Substitutions in a minibinder designed against shikimate kinase

The starting design was a 69-residue, three-helix minibinder modelled against shikimate kinase from a Cyclobacteriaceae bacterium. All structures and binding effects described here were computed, and experiments would be needed to confirm them.

Target sequence: MKIFLIGLPGSGKSTLGKQLSDVLHRPFIDLDTEIERECRMPIAEIFKSEGETWFREKEAHVLRKVSDASDEFVMATGGGTPCFYSGIDFMNSKGLSIFLDVSIDVIIERINSKEKSKRPLLTQEDIDISSVIRKLLNDRLPYYLKALHRVSADDIDANTLATLIKRERT

Starting design: MSKAEILREGIRVYEEAIRRGFSDEEADSKAFARMLELIRESGKSPEEAQLIAELFVVAIEMIRERRRR

The predicted pose of the binder on its target:
């Protein structure tokens, strides 16, 4: 079984994905790591030198290449992976997609860990990190809601997910 | 440095470049160059690096949109 974890950055896809892969005794795949390996450069450098459009093309390619190379895995996908080049439709055609629906306040806290500055991102516009994250969620939510399963909990448990997945095998 | 601190520094570099008369493309390149340095120095994972880059792109679009008003 191919298992794809999707959700906003900061939803815990990598941490929970590793835990789930251990419980299920399946390989863990970090898609962002696989993209860096394919491109032989860090993702931030890809965005700087090639831009977002090129990155999304590579992300879609690596998703398909890595997914077809193994019969069983737990994959942590990138936050945008479902949203481009029919990524969510591809994942649903190959296996089980799980949307980790963690509350926006929890995601903001995870991103802002140890951030104590009250300064806005812009001096005159009053744009802060929470407003940026909310916009990102709103743009992506229609794609995330296409996942085969949605787990709505701020402290999602790997054993709970494993139980859900075992029911789907039948 | 936290992911939020790196993002804030990237936005600061972008804004300074715009004030000095650089194009949007040049300002983006300067900001990404600075954020890449900080990502490397802070030992951020590929997932964290992607998060910072994506948040920067969204933040800059929000800035540009408000300035068109």
């Amino acid at each position: 079984m191919k298992i794809f974890l999707i959700g906003l950055p900061g939803s815990g896809k990598s941490t929970l994905g590793k835990q789930l892969s251990d419980v299920l005794h399946r390989p863990f795949i970090d898609l962002d790591t696989e993209i860096e390996r394919e491109c032989r450069m860090p993702i931030a450098e890809i965005f700087k030198s090639e831009g977002e459009t090129w990155f999304r093309e590579k992300e879609a390619h690596v998703l398909r290449k890595v997914s077809d190379a193994s019969d069983e895995f737990v994959m942590a996908t990138g936050g945008g992976t479902p949203c481009f080049y029919s990524g969510i439709d591809f994942m649903n055609s190959k296996g089980l997609s799980i949307f980790l629906d963690v509350s926006i306040d929890v995601i903001i806290e995870r991103i802002n860990s140890k951030e104590k500055s009250k300064r806005p991102l812009l001096t005159q516009e009053d744009i802060d990190i929470s407003s940026v994250i909310r916009k990102l969620l709103n743009d992506r939510l229609p794609y995330y809601l296409k996942a085969l399963h949605r787990v709505s909990a701020d402290d999602i448990d790997a054993n709970t997910l494993a139980t859900l997945i075992k029911r789907e095998r039948t | 440095m936290s992911k939020a601190e790196i993002l804030r520094e990237g936005i600061r570099v972008y804004e300074e470049a715009i004030r000095r008369g650089f194009s949007d493309e040049e300002a983006d390149s300067k900001a990404f160059a600075r954020m890449l340095e900080l990502i490397r120095e802070s030992g951020k994972s590929p997932e964290e690096a992607q998060l910072i880059a994506e948040l920067f792109v969204v933040a800059i679009e929000m800035i540009r949109e408000r300035r068109r008003r």

Helix 3 supplied most of the contacts, with its Glu54 forming salt bridges to target Arg56 and Arg140 and a hydrophobic stretch lying over target Val132. Helix 2 rested against target Glu45, Phe47 and Lys48, while helix 1 reached a target loop at Glu115, Leu121 and Leu122. Each trial altered the parent sequence, meaning the best binder design up to that point.

Trial 1 put leucine in place of Glu15, methionine in place of Leu55 and isoleucine in place of Met62. Glu15 had no stable contact, Leu55 touched target Val132, and Met62 lay across target Ile127, Ser131, Val132 and Lys135. The variant was expected to bind more weakly than the parent sequence. Leu15 reached target Leu122 and Met55 added target Ile111, but Ile62 lost target Ser131. Branched isoleucine may have covered this patch less well than flexible methionine, although its effect was not isolated.

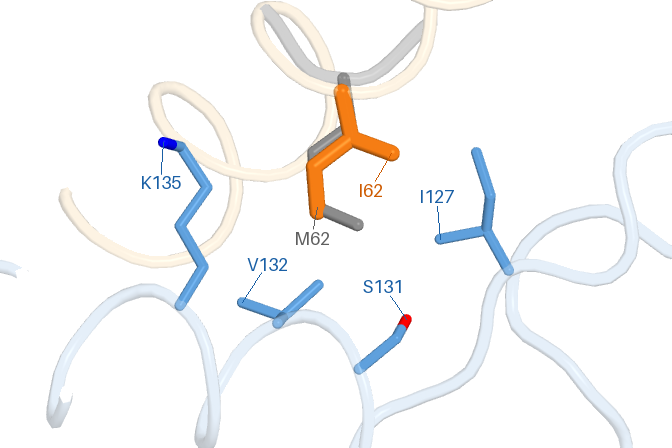
Isoleucine (orange) in place of Met62 (gray), with target Ile127, Ser131, Val132 and Lys135 in blue. Only one of the repeated predictions is pictured each time, with dashes for its possible hydrogen bonds; the text counts only contacts that most of the models share.

Trial 2 put glutamine in place of Leu36, which touched target Glu45 from helix 2, and histidine in place of Gln50, which touched target Ile43 and Phe55 from helix 3. The predicted interface was better, and the variant became the parent sequence. Gln36 lay against target Pro42 and Ala44, while His50 kept the old contacts and added a hydrogen bond to target Asp32. A ring that can both pack and hydrogen bond plausibly suited this mixed site, but either substitution could have produced the gain.

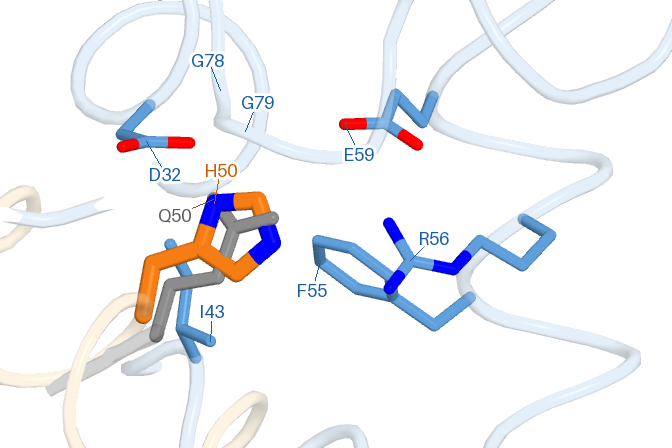
Histidine in place of Gln50, with target Asp32, Ile43 and Phe55.

Trial 3 put aspartate in place of Leu7, which had no stable contact, and phenylalanine in place of Glu47, which hydrogen bonded to target Ser14 near the like-charged target Asp30. In short, the prediction was much worse binding. Asp7 found no partner, and the new ring only grazed target Lys13 and Asp32. A bulky hydrophobic group probably fitted that polar site poorly, and aspartate may also have destabilized helix 1.

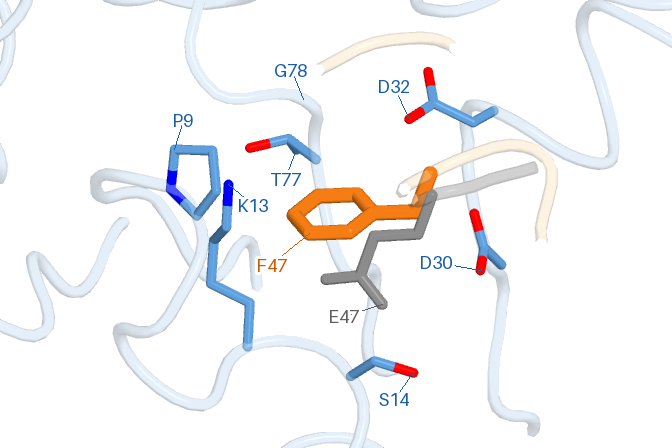
Phenylalanine in place of Glu47, with target Lys13, Ser14, Asp30 and Asp32.

Trial 4 tested phenylalanine in place of Glu54, the partner of target Arg56 and Arg140, with aspartate in place of Glu65, which had no lasting contact. After these substitutions, the binder was predicted to bind far more loosely. Phe54 lay against both arginines and target Gly80 and Leu136, while Asp65 remained unengaged. The added packing apparently could not replace the salt bridges.

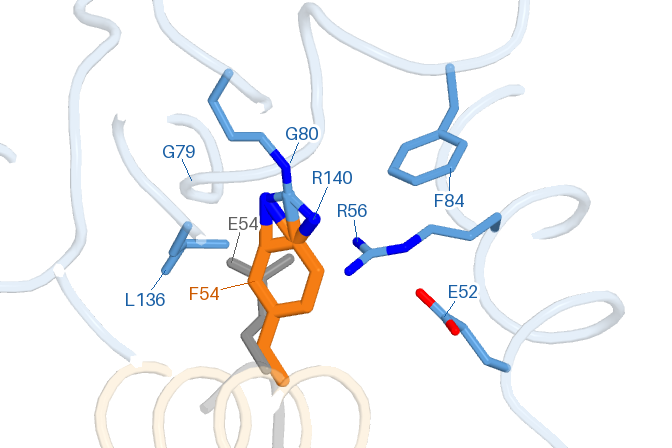
Phenylalanine in place of Glu54, with target Arg56, Gly80, Leu136 and Arg140.

Trial 5 put asparagine in place of Lys3, aspartate in place of Ser29 and lysine in place of Glu47. The old residues respectively touched target Ile111, brushed target Lys48 and hydrogen bonded to target Ser14. The substitutions had essentially no effect on predicted binding. Lys47 formed salt bridges with target Asp30 and Asp32, but the contacts at binder positions 3 and 29 faded, so gains and losses may have cancelled.

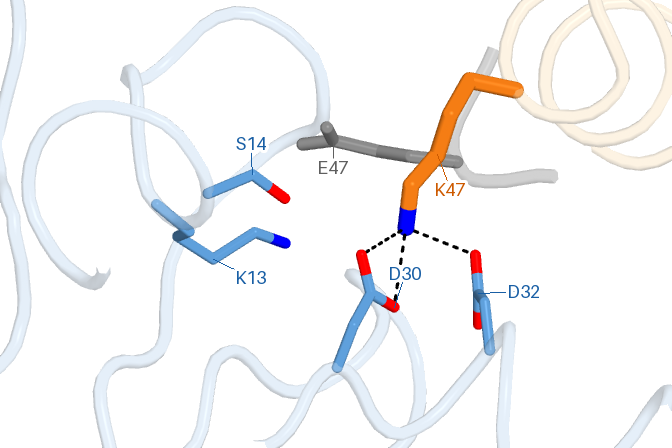
Lysine in place of Glu47, with target Lys13, Ser14, Asp30 and Asp32.

Trial 6 combined methionine in place of Arg8, tyrosine in place of Phe32 and leucine in place of Glu47. Arg8 hydrogen bonded to the backbone of target Arg119 and Leu121, Phe32 covered target Ala44, Phe47 and Lys48, and Glu47 bonded to target Ser14. The variant was expected to bind much more weakly than the parent sequence. Met8 and Leu47 merely rested against target Leu121 and Ser14, respectively, and Tyr32 lost target Ala44. The missing hydrogen bonds were a plausible cause.

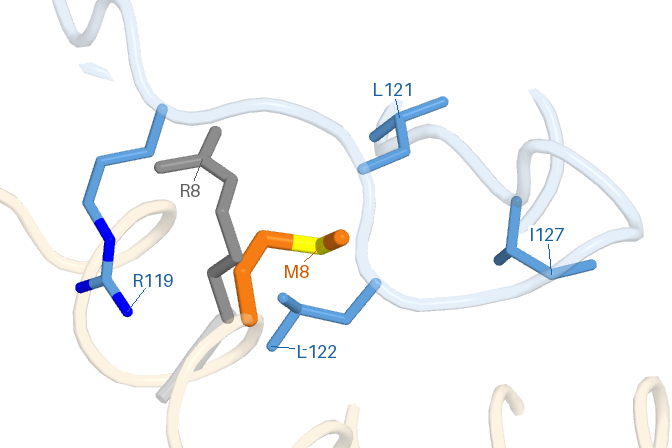
Methionine in place of Arg8, with target Arg119, Leu121 and Leu122.

Trial 7 put glutamine in place of Glu54, which paired with target Arg56 and Arg140, and threonine in place of Val57, which rested on target Phe47. The predicted interface was worse than that of the parent sequence. Gln54 still hydrogen bonded to both arginines, while Thr57 only skimmed target Phe47 and Glu52. Loss of the negative charge, of hydrophobic packing, or of both could account for the decline.

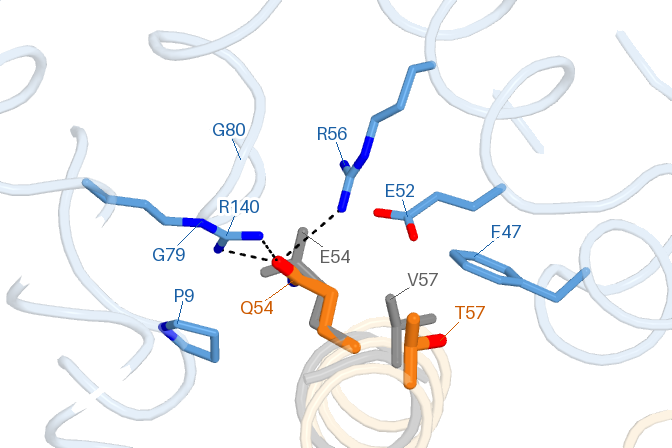
Glutamine in place of Glu54 and threonine in place of Val57, with target Phe47, Glu52, Arg56 and Arg140.

Trial 8 introduced tyrosine in place of Ser29, lysine in place of Pro46 and glycine in place of Ala59. Pro46 sat against target Asp32, Thr33 and Glu36, whereas Ser29 only brushed target Lys48, and Ala59 target Ile127 and Val132. In brief, little change in binding was predicted. Tyr29 settled against target Lys48, and Gly59 remained marginal. Lys46 formed a salt bridge with target Glu36 but gave up proline's other contacts, perhaps an even exchange.

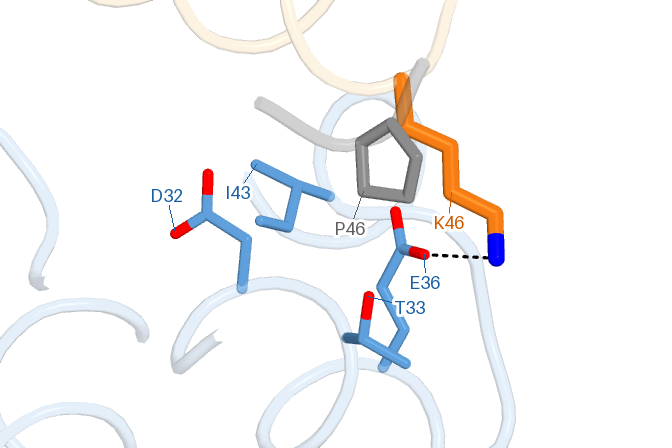
Lysine in place of Pro46, with target Asp32, Thr33 and Glu36.

Trial 9 put valine in place of Ile39, isoleucine in place of Ala53 and phenylalanine in place of Ala59. Ile39 grazed target Ala44, Ala53 touched target Phe47, and Ala59 grazed target Ile127 and Val132. Afterwards, the binder was predicted to bind about as before. Ile53 added target Ala44, and Phe59 spread over target Thr123, Ile127, Asp128, Ile129 and Val132. Losses may have offset this, since Val39 disengaged and binder Leu55 shifted off target Val132.

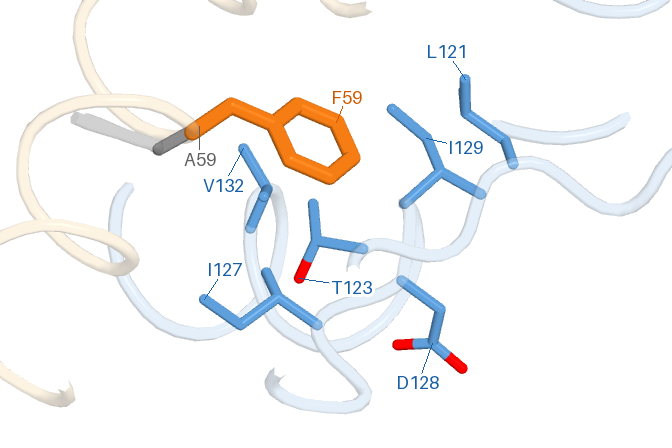
Phenylalanine in place of Ala59, with target Thr123, Ile127, Ile129 and Val132.

Trial 10 tested tryptophan in place of Ala33, which touched target Lys48, and glutamate in place of Val57, which touched target Phe47. The pair greatly weakened predicted binding. Trp33 kept the lysine contact, but Glu57 left the aromatic ring and lay near target Glu52. Trading hydrophobic packing for charge repulsion was the likelier source of the damage.

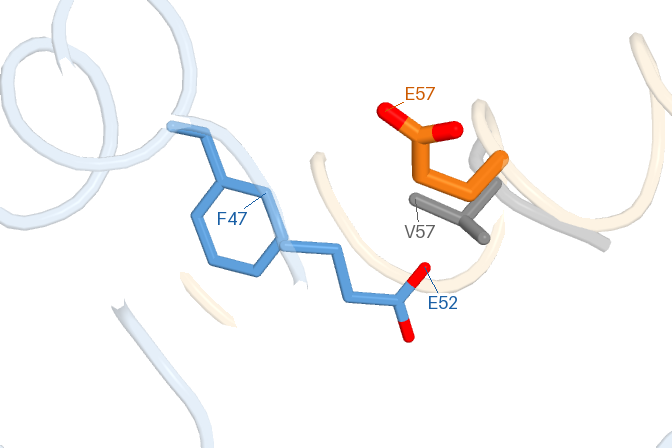
Glutamate in place of Val57, with target Phe47 and Glu52.

Trial 11 put methionine in place of Leu55, then against target Ile111 and Val132, and alanine in place of Val57, the neighbor of target Phe47. The variant was expected to bind far more weakly than the parent sequence. Met55 retained both partners, whereas Ala57 no longer reached the ring. This again suggested a role for valine's packing, although Met55 had also appeared in the weaker variant of trial 1 and may have contributed.

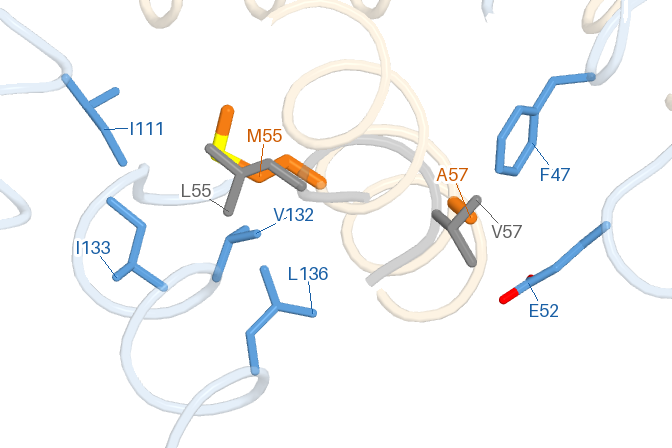
Methionine in place of Leu55 and alanine in place of Val57, with target Phe47, Glu52, Ile111 and Val132.

Trial 12 put leucine in place of Phe32, which covered target Ala44, Phe47 and Lys48, and glutamine in place of Glu54, which bridged to target Arg56 and Arg140. The predicted interface was far worse than that of the parent sequence. The variant could not be placed reliably on the target, leaving its contacts unknown. Removing an aromatic ring and a charge together may have loosened both helices 2 and 3.

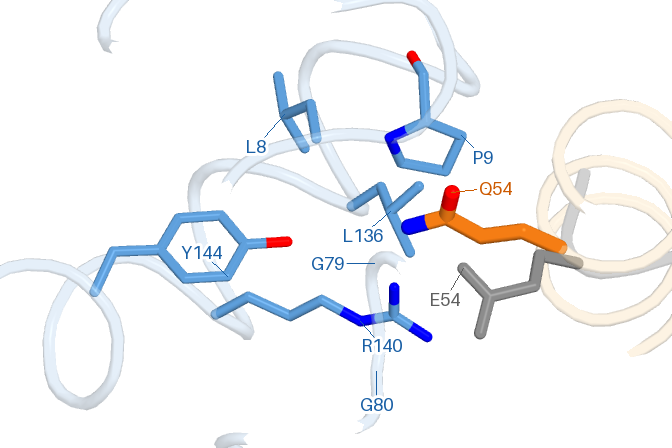
Glutamine in place of Glu54, overlaid on the parent sequence's pose, with target Pro9, Gly80, Leu136 and Arg140.

Trial 13 paired tyrosine in place of Phe32, again at target Ala44, Phe47 and Lys48, with tryptophan in place of Glu61, which lightly touched target Lys135. In sum, worse binding was predicted. Trp61 lay against that lysine, but Tyr32 lost target Ala44 and binder Val58 lost target Leu136. These packing losses may have outweighed the new contact.

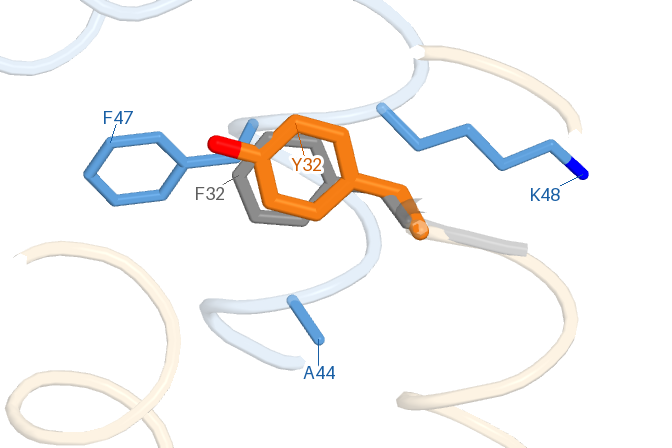
Tyrosine in place of Phe32, with target Ala44, Phe47 and Lys48.

Trial 14 put arginine in place of Glu47, the hydrogen bond partner of target Ser14, and phenylalanine in place of Leu55, which touched target Ile111 and Val132. With these substitutions, the binder was predicted to bind much more loosely, and no dependable arrangement emerged to explain why. Because lysine had been tolerated at binder position 47, positive charge alone seemed a less likely cause than crowding by either larger side chain.

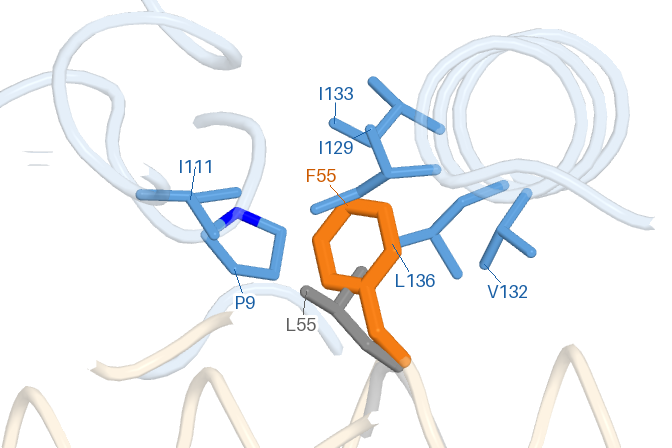
Phenylalanine in place of Leu55, overlaid on the parent sequence's pose, with target Ile111, Ile129, Val132 and Leu136.

Trial 15 combined glutamine in place of Lys3, tyrosine in place of Ser29 and serine in place of Glu47. Lys3 touched target Ile111, Ser29 brushed target Lys48, and Glu47 bonded to target Ser14 beside target Asp30. The substitutions improved predicted binding, and all three were carried forward in the new parent sequence. Gln3 kept its contact, and Tyr29 lay against target Lys48, which also gained a hydrogen bond with binder Gln36. Ser47 made only faint contacts, suggesting that relief of repulsion from target Asp30 helped, though no substitution could be credited alone.

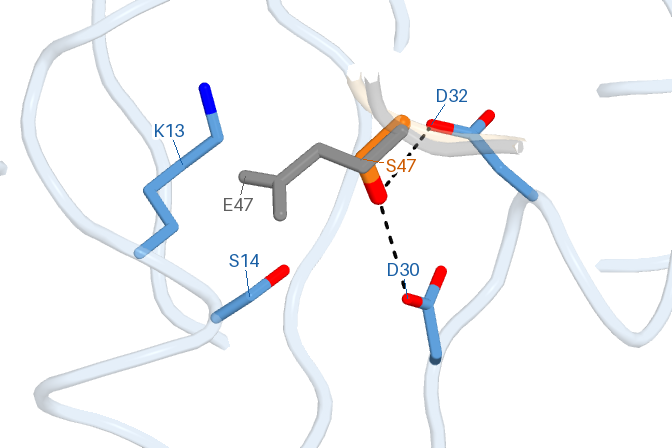
Serine in place of Glu47, with target Lys13, Ser14, Asp30 and Asp32.

Trial 16 put asparagine in place of Leu7, histidine in place of Ser47 and methionine in place of Arg66. Leu7 now touched target Ile129, Ser47 skimmed target Ser14, Asp30 and Asp32, and Arg66 rested on target Ile127. The variant was expected to bind far more weakly than the parent sequence. Its position on the target was too uncertain to assign contacts. As in trial 3, a polar residue at binder position 7 accompanied a ring at 47, and either might have been responsible.

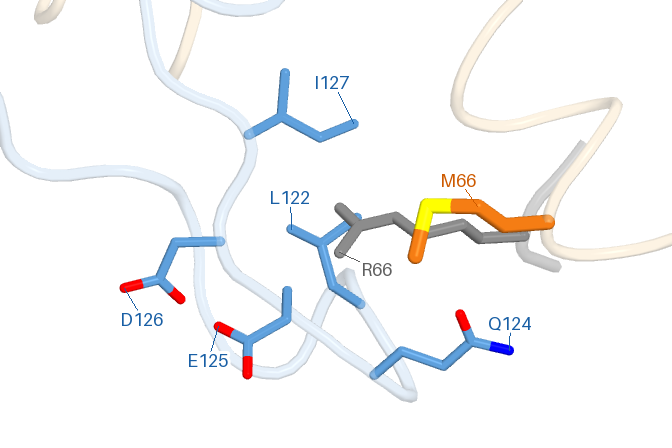
Methionine in place of Arg66, with target Gln124, Glu125, Asp126 and Ile127.

Trial 17 tested aspartate in place of Met62, which spanned target Ile127, Ser131, Val132 and Lys135, and tryptophan in place of Arg66, which touched target Ile127. The predicted interface was worse than that of the parent sequence. Asp62 retained only the lysine, forming a salt bridge, and Trp66 made no stable contact. The ion pair probably did not repay the packing lost at this end of helix 3.

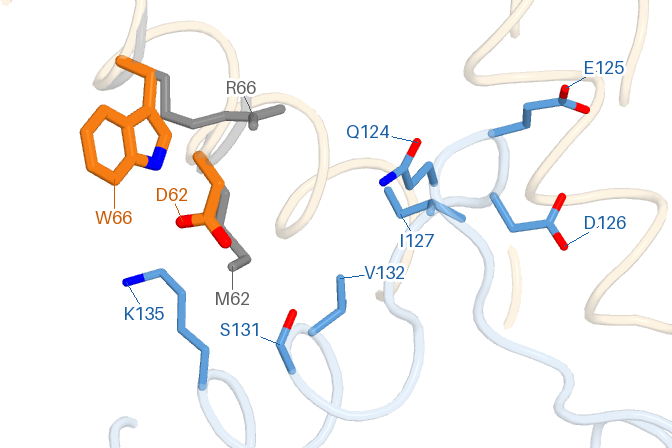
Aspartate in place of Met62 and tryptophan in place of Arg66, with target Ile127, Ser131, Val132 and Lys135.

Trial 18 put lysine in place of Glu5, tyrosine in place of Phe32 and aspartate in place of Arg66. Glu5 lay against the like-charged target Glu115, Phe32 against target Phe47 and Lys48, and Arg66 against target Ile127. The set left predicted binding about the same. Lys5 gained a salt bridge with target Glu115, possibly balancing the contact that Asp66 lost. Tyr32 kept both partners and, unlike in earlier trials, had no contact with target Ala44 to lose.

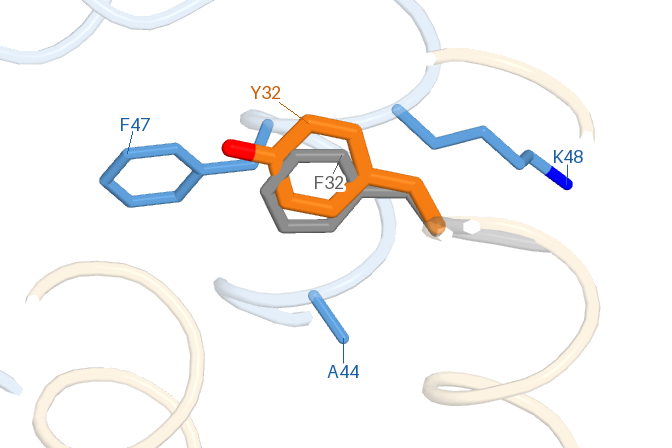
Tyrosine in place of Phe32, with target Ala44, Phe47 and Lys48.

Trial 19 introduced glutamine in place of Lys44, phenylalanine in place of Ala49 and tyrosine in place of His50. Lys44, in a loop, had no stable contact, and Ala49 grazed target Ile43. His50 hydrogen bonded to target Asp32 and touched target Ile43, Phe47 and Phe55. In short, much worse binding was predicted. Phe49 covered target Ile43, Ala44 and Phe47, while Tyr50 exchanged the old hydrogen bond for others with target Arg56, Glu59 and the Gly80 backbone. These gains did not explain the result, but contacts lost near the start of helix 1 suggested that the larger rings displaced the binder.

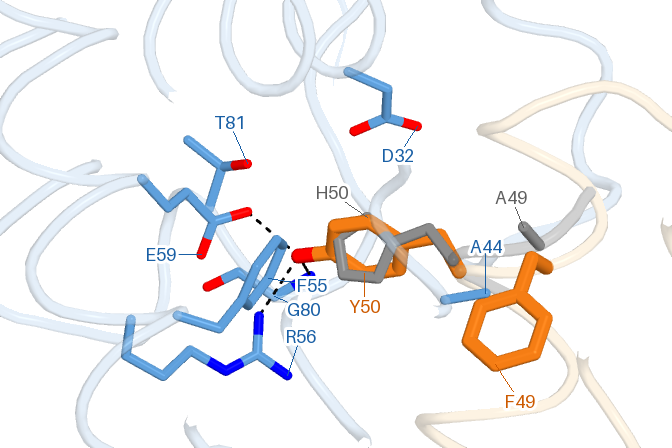
Tyrosine in place of His50 and phenylalanine in place of Ala49, with target Asp32, Ala44, Phe55, Arg56 and Glu59.

The best design overall came from trial 15. It differed from the start by Gln3, Tyr29, Gln36, Ser47 and His50, and was predicted to bind better, with a confidently modelled interface.

Final design: MSQAEILREGIRVYEEAIRRGFSDEEADYKAFARMQELIRESGKSPSEAHLIAELFVVAIEMIRERRRR

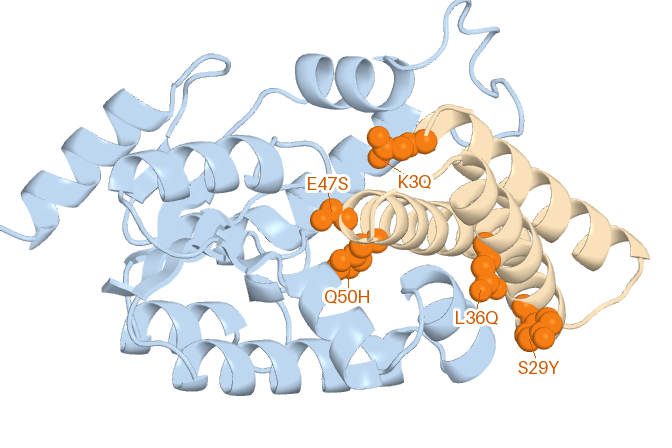
The whole final complex, with the target pale blue, the binder pale orange and the side chains that differ from the start as orange spheres.

Because every trial combined substitutions, preferences at single positions remained inferences. The predictions favored an interface carried by helix 3, with glutamate at binder position 54 for target Arg56 and Arg140, histidine at 50 for target Asp32 and its hydrophobic neighbors, valine at 57 for target Phe47, and leucine at 55 and methionine at 62 around target Val132. Binder Tyr29, Phe32 and Gln36 supplied aromatic packing and a hydrogen bond at target Lys48, while Leu7 and Arg8 appeared worth keeping on helix 1. At binder position 47, small, polar serine was part of the best design, and lysine was tolerated.

The predictions disfavored removing the charge at binder position 54, placing polar or smaller residues at 57, and putting rings, leucine or arginine at 47. They also disfavored shortening Met62 or enlarging positions 49 and 50 together. Added bulk or new salt bridges brought no predicted gain in several variants that gave up existing packing.